# Side-chain replacements in a minibinder against a bifunctional nuclease family protein

The surface this binder covers consists of an exposed β-strand, the loop that follows it and a neighbouring helix. It belongs to a bifunctional nuclease family protein from Planctomycetota. All structures and changes in binding described here are computed, not measured.

Target sequence: MALVAAKLSKVMVLDNKTYHTIFIEEAGGAKRHFPIEIGLFEAVALIRKLDGEDTLRPMTHDLMQNVVSALGGSIKEVHITELKNATFFAEVVIETEDGEVTVDARPSDALVLAASAKVDLFVDDSVFQASMTV

Starting binder sequence: QAYIYIEMKSKNGNQIIFIFDIDPDDFPEEIEEEEIFDLNLSKEVKELLKKIFKIAKKNGNKDDIEFKFFKSDKEFEKFIEKIKQ

Here is the predicted structure of the unmutated complex.
């Protein structure tokens, strides 16, 4: 319902575990935060993009961005839109000649694309509220 | 169990944290960069650690990487709960 600015604050990799944790923090106000569990390959991709230098770059997310550009669009921003049944939902906002298009995405992929395209992250206020009850 | 905690900050200020559980009997008194790669770590984690150490050397600031060591589950869990808050 109401999007607030947010950022990725931490990436925590647990060796020999299936799931790894990222932390999303509200950019202002109460600095609310919540964890999201993601897979190892998504955590790896995210870390490489956060440093901005990569001799072994993640080809998949770069290809996604290149495909968007080849079709005349650009990534504008990403959203984490909902927390439902312990699952986070996200979307990538793409600007095109015909207006904006939103594409459903896993939060991990949306975050990698946001880091790669250097665009902002927003979180629906309801996601912060729902994460505080667990 | 014993645990090794490694922390670095990205150029944008994000915390990047690695946590390994190891056998206390295999735990070295002090861990240098080279000794981490002798540990039985997954290939993906080793590659990430190599990249992180390379970035720290490139920036000329080894103080950007912080190590912590925990020799019991109790100490580790207490610390991790603090980090998750």
């Amino acid at each position: 319902m109401a999007l607030v600015a947010a950022k990725l604050s931490k990436v925590m990799v647990l060796d020999n575990k299936t799931y790894h944790t990222i932390f999303i923090e509200e950019a202002g106000g109460a600095k609310r935060h919540f964890p999201i569990e993601i897979g190892l390959f998504e955590a790896v991709a995210l870390i490489r993009k956060l440093d901005g230098e990569d001799t072994l770059r993640p080809m998949t997310h770069d290809l996604m961005q290149n495909v968007v550009s080849a079709l005349g669009g650009s990534i504008k921003e990403v959203h984490i839109t909902e927390l439902k049944n312990a699952t986070f939902f996200a979307e990538v906002v793409i600007e095109t000649e015909d207006g904006e298009v939103t594409v459903d995405a896993r939060p991990s992929d949306a975050l990698v694309l946001a880091a790669s395209a250097k665009v902002d992250l927003f979180v629906d206020d309801s996601v912060f509220q729902a994460s505080m009850t667990v | 169990q014993a645990y090794i905690y490694i922390e670095m900050k990205s150029k944008n200020g994000n915390q990047i944290i690695f946590i390994f559980d190891i056998d206390p009997d295999d735990f070295p008194e002090e861990i240098e960069e080279e000794e981490i790669f002798d540990l039985n770590l997954s290939k993906e984690v080793k590659e990430l650690l190599k990249k992180i150490f390379k970035i720290a050397k490139k920036n000329g600031n080894k103080d950007d990487i912080e190590f912590k060591f925990f020799k019991s589950d109790k100490e580790f869990e207490k610390f991790i709960e603090k980090i998750k808050q």

The second strand of the 85-residue binder pairs with the target's backbone from Ser9 to Asp15. Its second helix lies along the target helix bearing Val44, Ile47 and Asp51, and its final helix reaches the target's Lys10 and Phe23. Each mutant is compared with the working design, the best so far.

## 1. K84L

K84L leaves predicted binding essentially unchanged and is not kept. Leucine rests against the target's Phe23 as lysine did, suggesting that this contact needs no charge. Its backbone gains a hydrogen bond to the target's His33, while binder Ile83 loses one to Lys10.

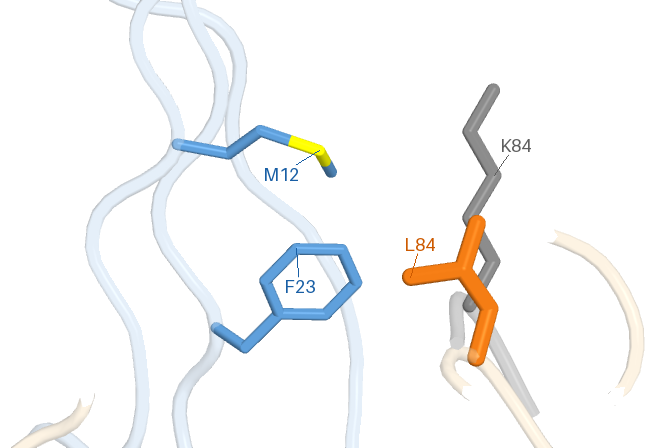
K84L beside target Met12 and Phe23, with the old side chain gray, the new one orange and target residues blue. Dashes in these pictures mark polar contacts in a single prediction; a bond that most other predictions lack is treated as absent in the text.

## 2. I16M, F18S, K51R

With I16M, F18S and K51R, the mutant ranks far worse, and no reliable bound arrangement emerges. Binder Ile16 and Phe18 had covered the target's Ile47 and Val13, whereas Lys51 only grazed Arg48 and Glu53. Losing hydrophobic cover is a plausible cause, but the replacements cannot be separated.

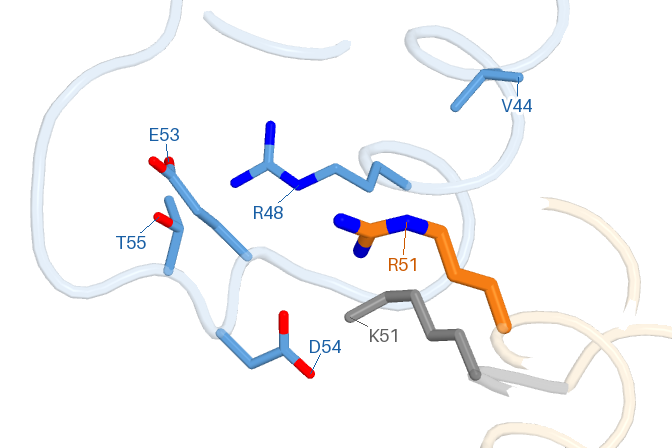
K51R with target Val44, Arg48, Glu53, Asp54 and Thr55.

## 3. K11H, F18Y, D21K

The modelled interface deteriorates under K11H, F18Y and D21K. Binder Tyr18 keeps the target's Val13 and adds Ile47, while His11 and Lys21 remain peripheral. However, binder Ser42 loses its hydrogen bonds to the target's Asp15, and Leu48 parts from Ile47. These indirect losses may outweigh the gain.

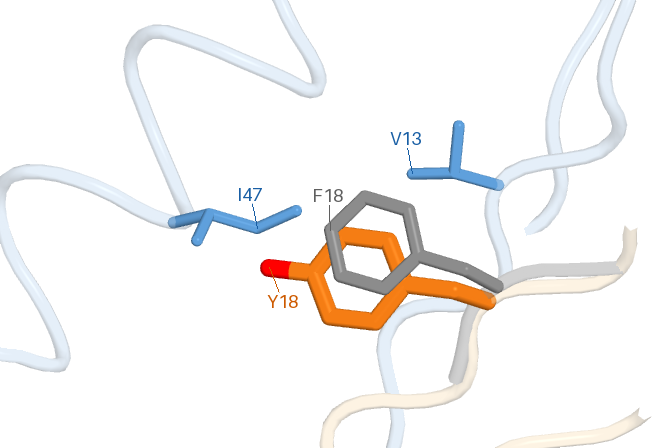
F18Y beside target Val13 and Ile47.

## 4. I17A, F20N, I83E

Combining I17A, F20N and I83E gives a mutant that ranks worse. Binder Ala17 preserves strand pairing and contact with the target's Met12, Asn20 still meets Asp15, and Glu83 trades a backbone hydrogen bond to Lys10 for a salt bridge. Binder Glu44 leaves the target's Leu40, but contacts are mostly retained or gained and do not readily explain the decline.

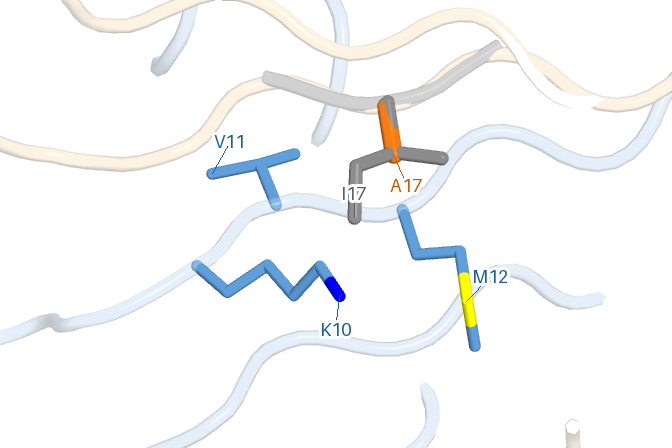
I17A with target Lys10, Val11 and Met12.

## 5. N14G, L41I, D73K

N14G, L41I and D73K together make no appreciable difference, so the starting sequence remains the working design. Glycine gives up binder Asn14's hydrogen bond to the target's Leu8 backbone and its contact with Leu50. Binder Ile41 only brushes Asp15, and Lys73 has no lasting partner. A new contact between binder Ile52 and target Ile47 may compensate.

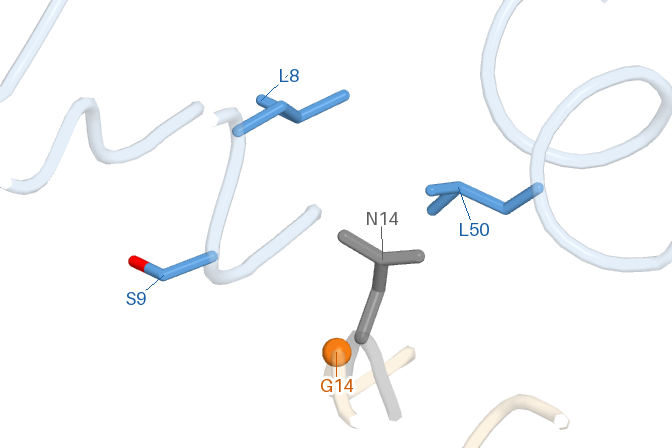
N14G near target Leu8, Ser9 and Leu50.

## 6. I55N

The I55N mutant is predicted to bind far better and becomes the working design. In the binder's second helix, isoleucine had pressed a nonpolar side chain against the target's Asp51; asparagine forms a hydrogen bond with it. Giving this acidic residue a polar partner probably accounts for the gain. Elsewhere, binder Ile83 settles against the target's Lys10, and Gln85 loses its backbone bond to His33.

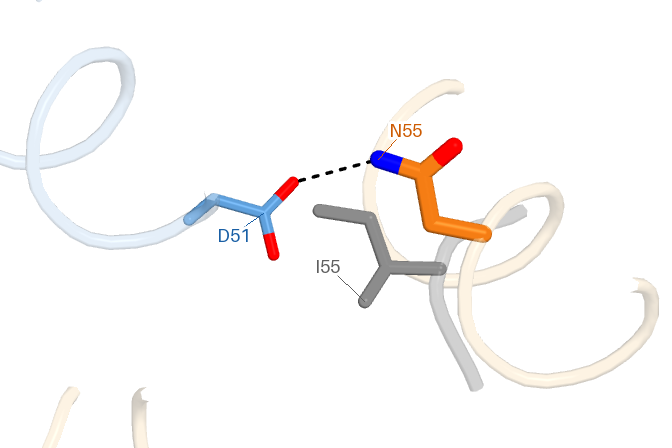
I55N beside target Asp51.

## 7. Q15L, I19F, K51Y

Introducing Q15L, I19F and K51Y makes the design rank worse. Binder Leu15 and Phe19 retain their predecessors' strand pairing and side-chain partners. Tyr51 now lies against the target's Asp51 and Glu53, hydrogen bonding to the latter's backbone, while binder Ile83 no longer leans on Lys10. These changes offer no clear cause.

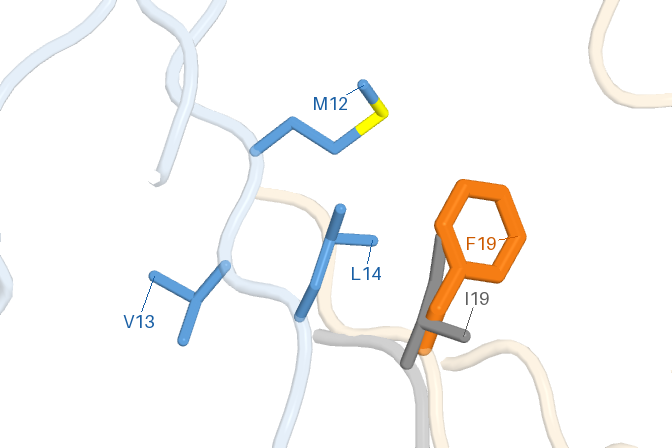
I19F with target Met12, Val13 and Leu14.

## 8. F18Q

F18Q alone makes the modelled interface deteriorate sharply. In the working design, binder Phe18 spans the target's Val13 and Ile47, linking strand and helix; glutamine reaches only Val13. Hydrogen bonds also disappear at binder Ser42, Asn55 and Ile83, suggesting that the nonpolar ring seats the whole binder. This fits the earlier declines with serine and tyrosine, both more polar, although neither was tested alone.

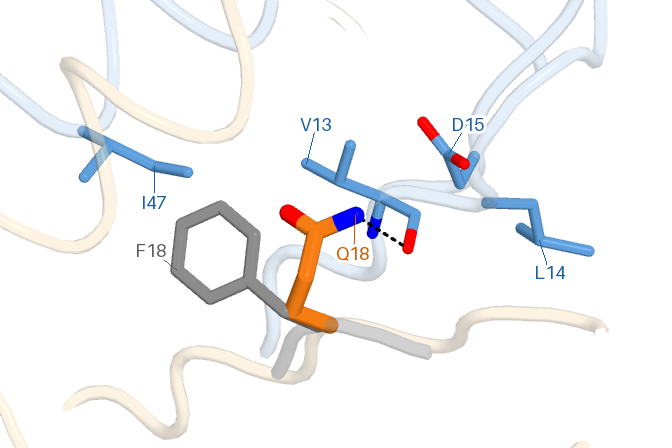
F18Q with target Val13, Leu14, Asp15 and Ile47.

## 9. Q15P

With Q15P, the design is predicted to bind worse. Binder Gln15 pairs through its backbone with the target's Ser9 and Val11, but proline keeps only the Val11 pairing. Proline lacks an amide hydrogen, which probably explains the missing bond. Binder Asn14 also loses touch with the target's Leu50.

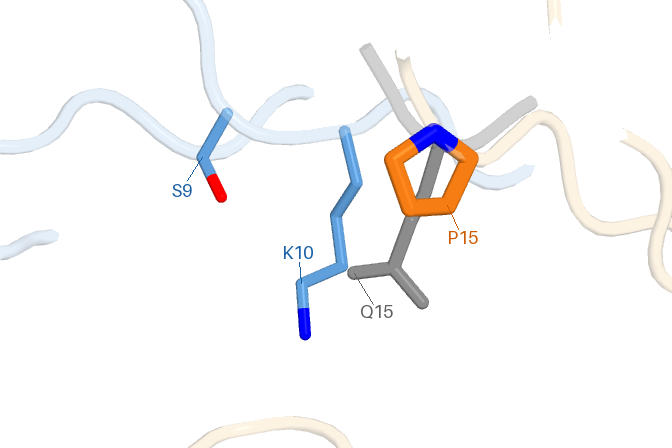
Q15P beside target Ser9 and Lys10.

## 10. F20L, L41I, E75A

The modelled interface improves with F20L, L41I and E75A, and all three join I55N in the working design. Binder Leu20 maintains contact with the target's Asp15, and Ile41 now sits against that residue, which leucine only skimmed. Position 75 makes no persistent contact before or after. Binder Ile80 also gains the target's Met12, while Ile83 stops leaning on Lys10. A closer fit around Asp15 may help, but no single replacement can be credited.

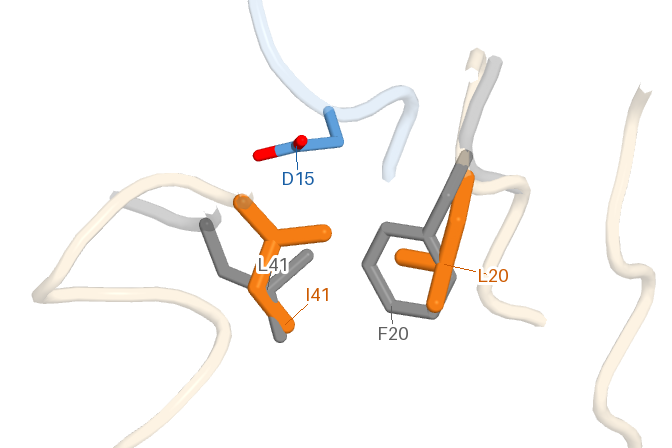
F20L and L41I around target Asp15.

## 11. Q15P

Q15P, applied to the updated working design, ranks worse. Backbone pairing with the target's Ser9 is again lost, as is binder Asn14's contact with Leu50, and Leu20 also leaves Asp15. The same defect in both backgrounds suggests that position 15 needs an intact backbone donor.

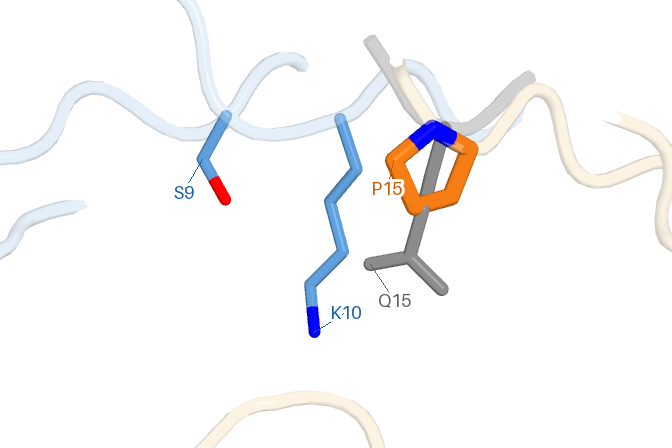
Q15P with target Ser9 and Lys10.

## 12. S10N, L20I, K84R

Predicted binding holds level with S10N, L20I and K84R, which are not carried forward. Binder Asn10 hydrogen bonds to the backbone of the target's Leu50, where serine simply made contact, and Arg84 stays against Phe23. Binder Ile20 and Ile41 loosen from the target's Asp15 as Val45 closes in, so gains and losses may cancel.

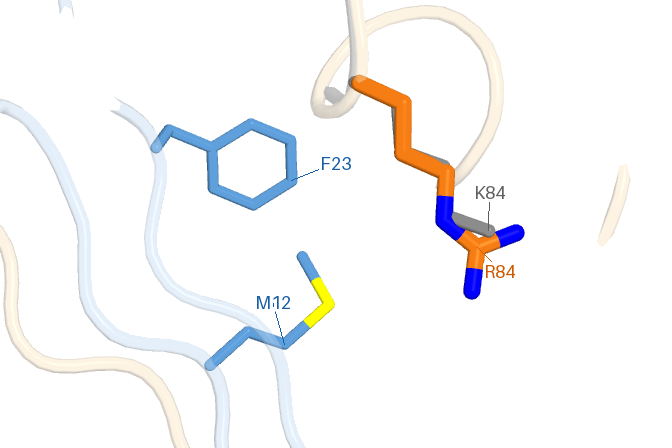
K84R beside target Met12 and Phe23.

## 13. D21G, V45I, L48F

The mutant carrying D21G, V45I and L48F is predicted to bind worse. Binder Ile45 gains the target's Asp15, and Phe48 adds Arg48 to leucine's partners, Val44 and Ile47, but Glu44 loses the target's Leu40. The extra bulk may shift the binder's helix, or the flexible Gly21, at the fringe of the interface, may unsettle its strand.

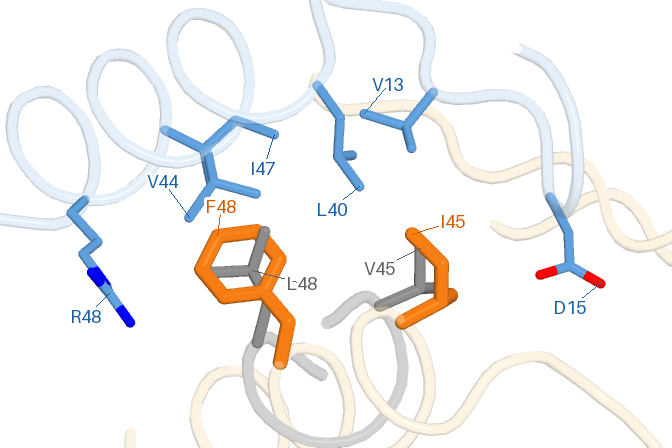
L48F and V45I with target Val13, Asp15, Leu40, Val44, Ile47 and Arg48.

## 14. I17S, I19A, V45A

After I17S, I19A and V45A, the design ranks far worse. Strand pairing survives, but binder residues 17 and 19 both lose the target's Met12, and Ala45 remains marginal. Binder Ile41 also leaves Asp15, and Ile83 loses its bond to Lys10. New contacts from binder Tyr5 to Met12 and Lys51 to Glu53 do not compensate, suggesting that backbone pairing needs hydrophobic support.

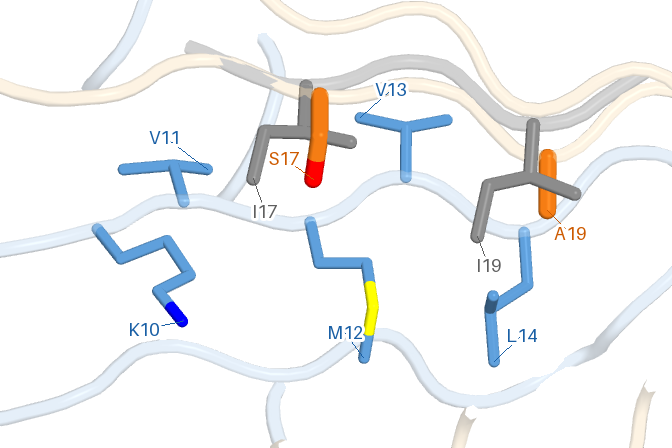
I19A and I17S along target Lys10, Val11, Met12, Val13 and Leu14.

## 15. N14F

N14F causes the modelled interface to deteriorate. Phenylalanine touches the target from Leu8 to Val11, as well as Leu50, but forfeits asparagine's hydrogen bond to Leu8. Binder Ser10 also loses Leu50, and Leu20 loses Asp15. Since a mutant containing glycine here lost that bond without penalty, crowding seems the likelier cause.

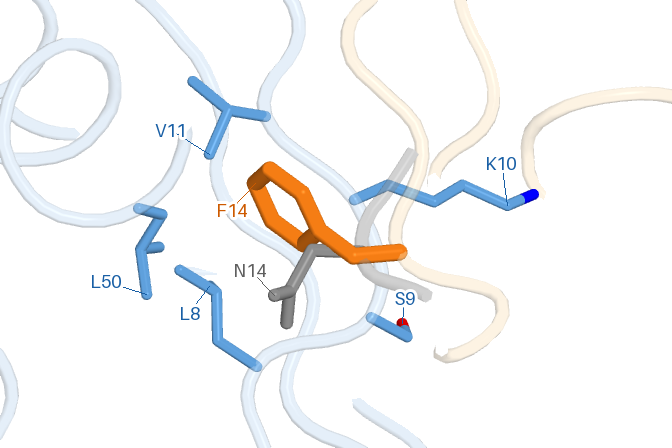
N14F with target Leu8, Ser9, Lys10, Val11 and Leu50.

## 16. Q1G

The ranking is much the same with Q1G, which is not adopted. Neither residue at the binder's N-terminus engages the target consistently, and a new contact between binder Lys51 and target Glu53 brings no evident benefit.

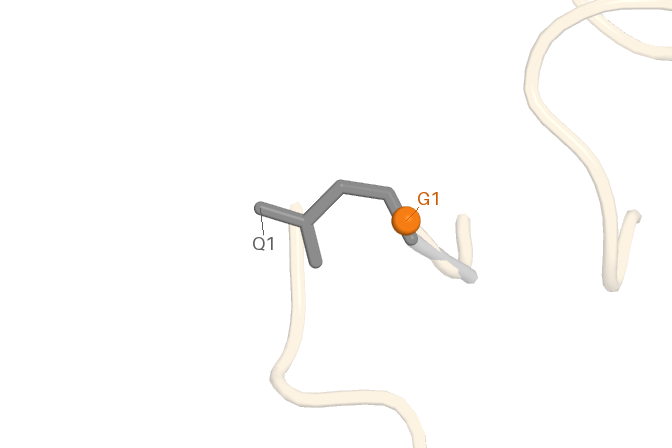
Q1G, with no target residue near enough to be drawn.

## The final design and what the target favors

The best design carries F20L, L41I, I55N and E75A. It ranks far better than the start, and its interface is predicted with confidence.

Final binder sequence: QAYIYIEMKSKNGNQIIFILDIDPDDFPEEIEEEEIFDLNISKEVKELLKKIFKNAKKNGNKDDIEFKFFKSDKAFEKFIEKIKQ

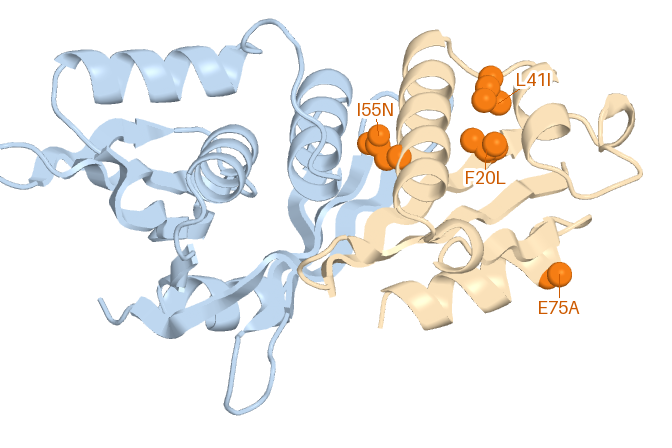
The final complex, with the target pale blue, the binder pale orange and side chains that differ from the start as orange spheres.

The predictions favor a binder strand whose residues 15, 17 and 19 pair with the target's backbone, supported by hydrophobic side chains. Binder Phe18 bridges the target's Val13 and Ile47, Ile16 and Leu48 also cover Ile47, and Ile17 and Ile19 cover Met12. At binder position 55, they favor asparagine, a polar partner for the target's Asp51. The target's Asp15 is well served by hydrogen bonds from binder Ser42, with Leu20 and Ile41 alongside, although the evidence for that pair comes from a combined mutant. Binder position 84 appears to accept various side chains against the target's Phe23.

The predictions argue against proline at binder position 15, polar residues at 18, a bulky ring at 14, and shrinking 17 and 19 together. Added contacts alone are a poor guide, since several mutants that gain them rank worse.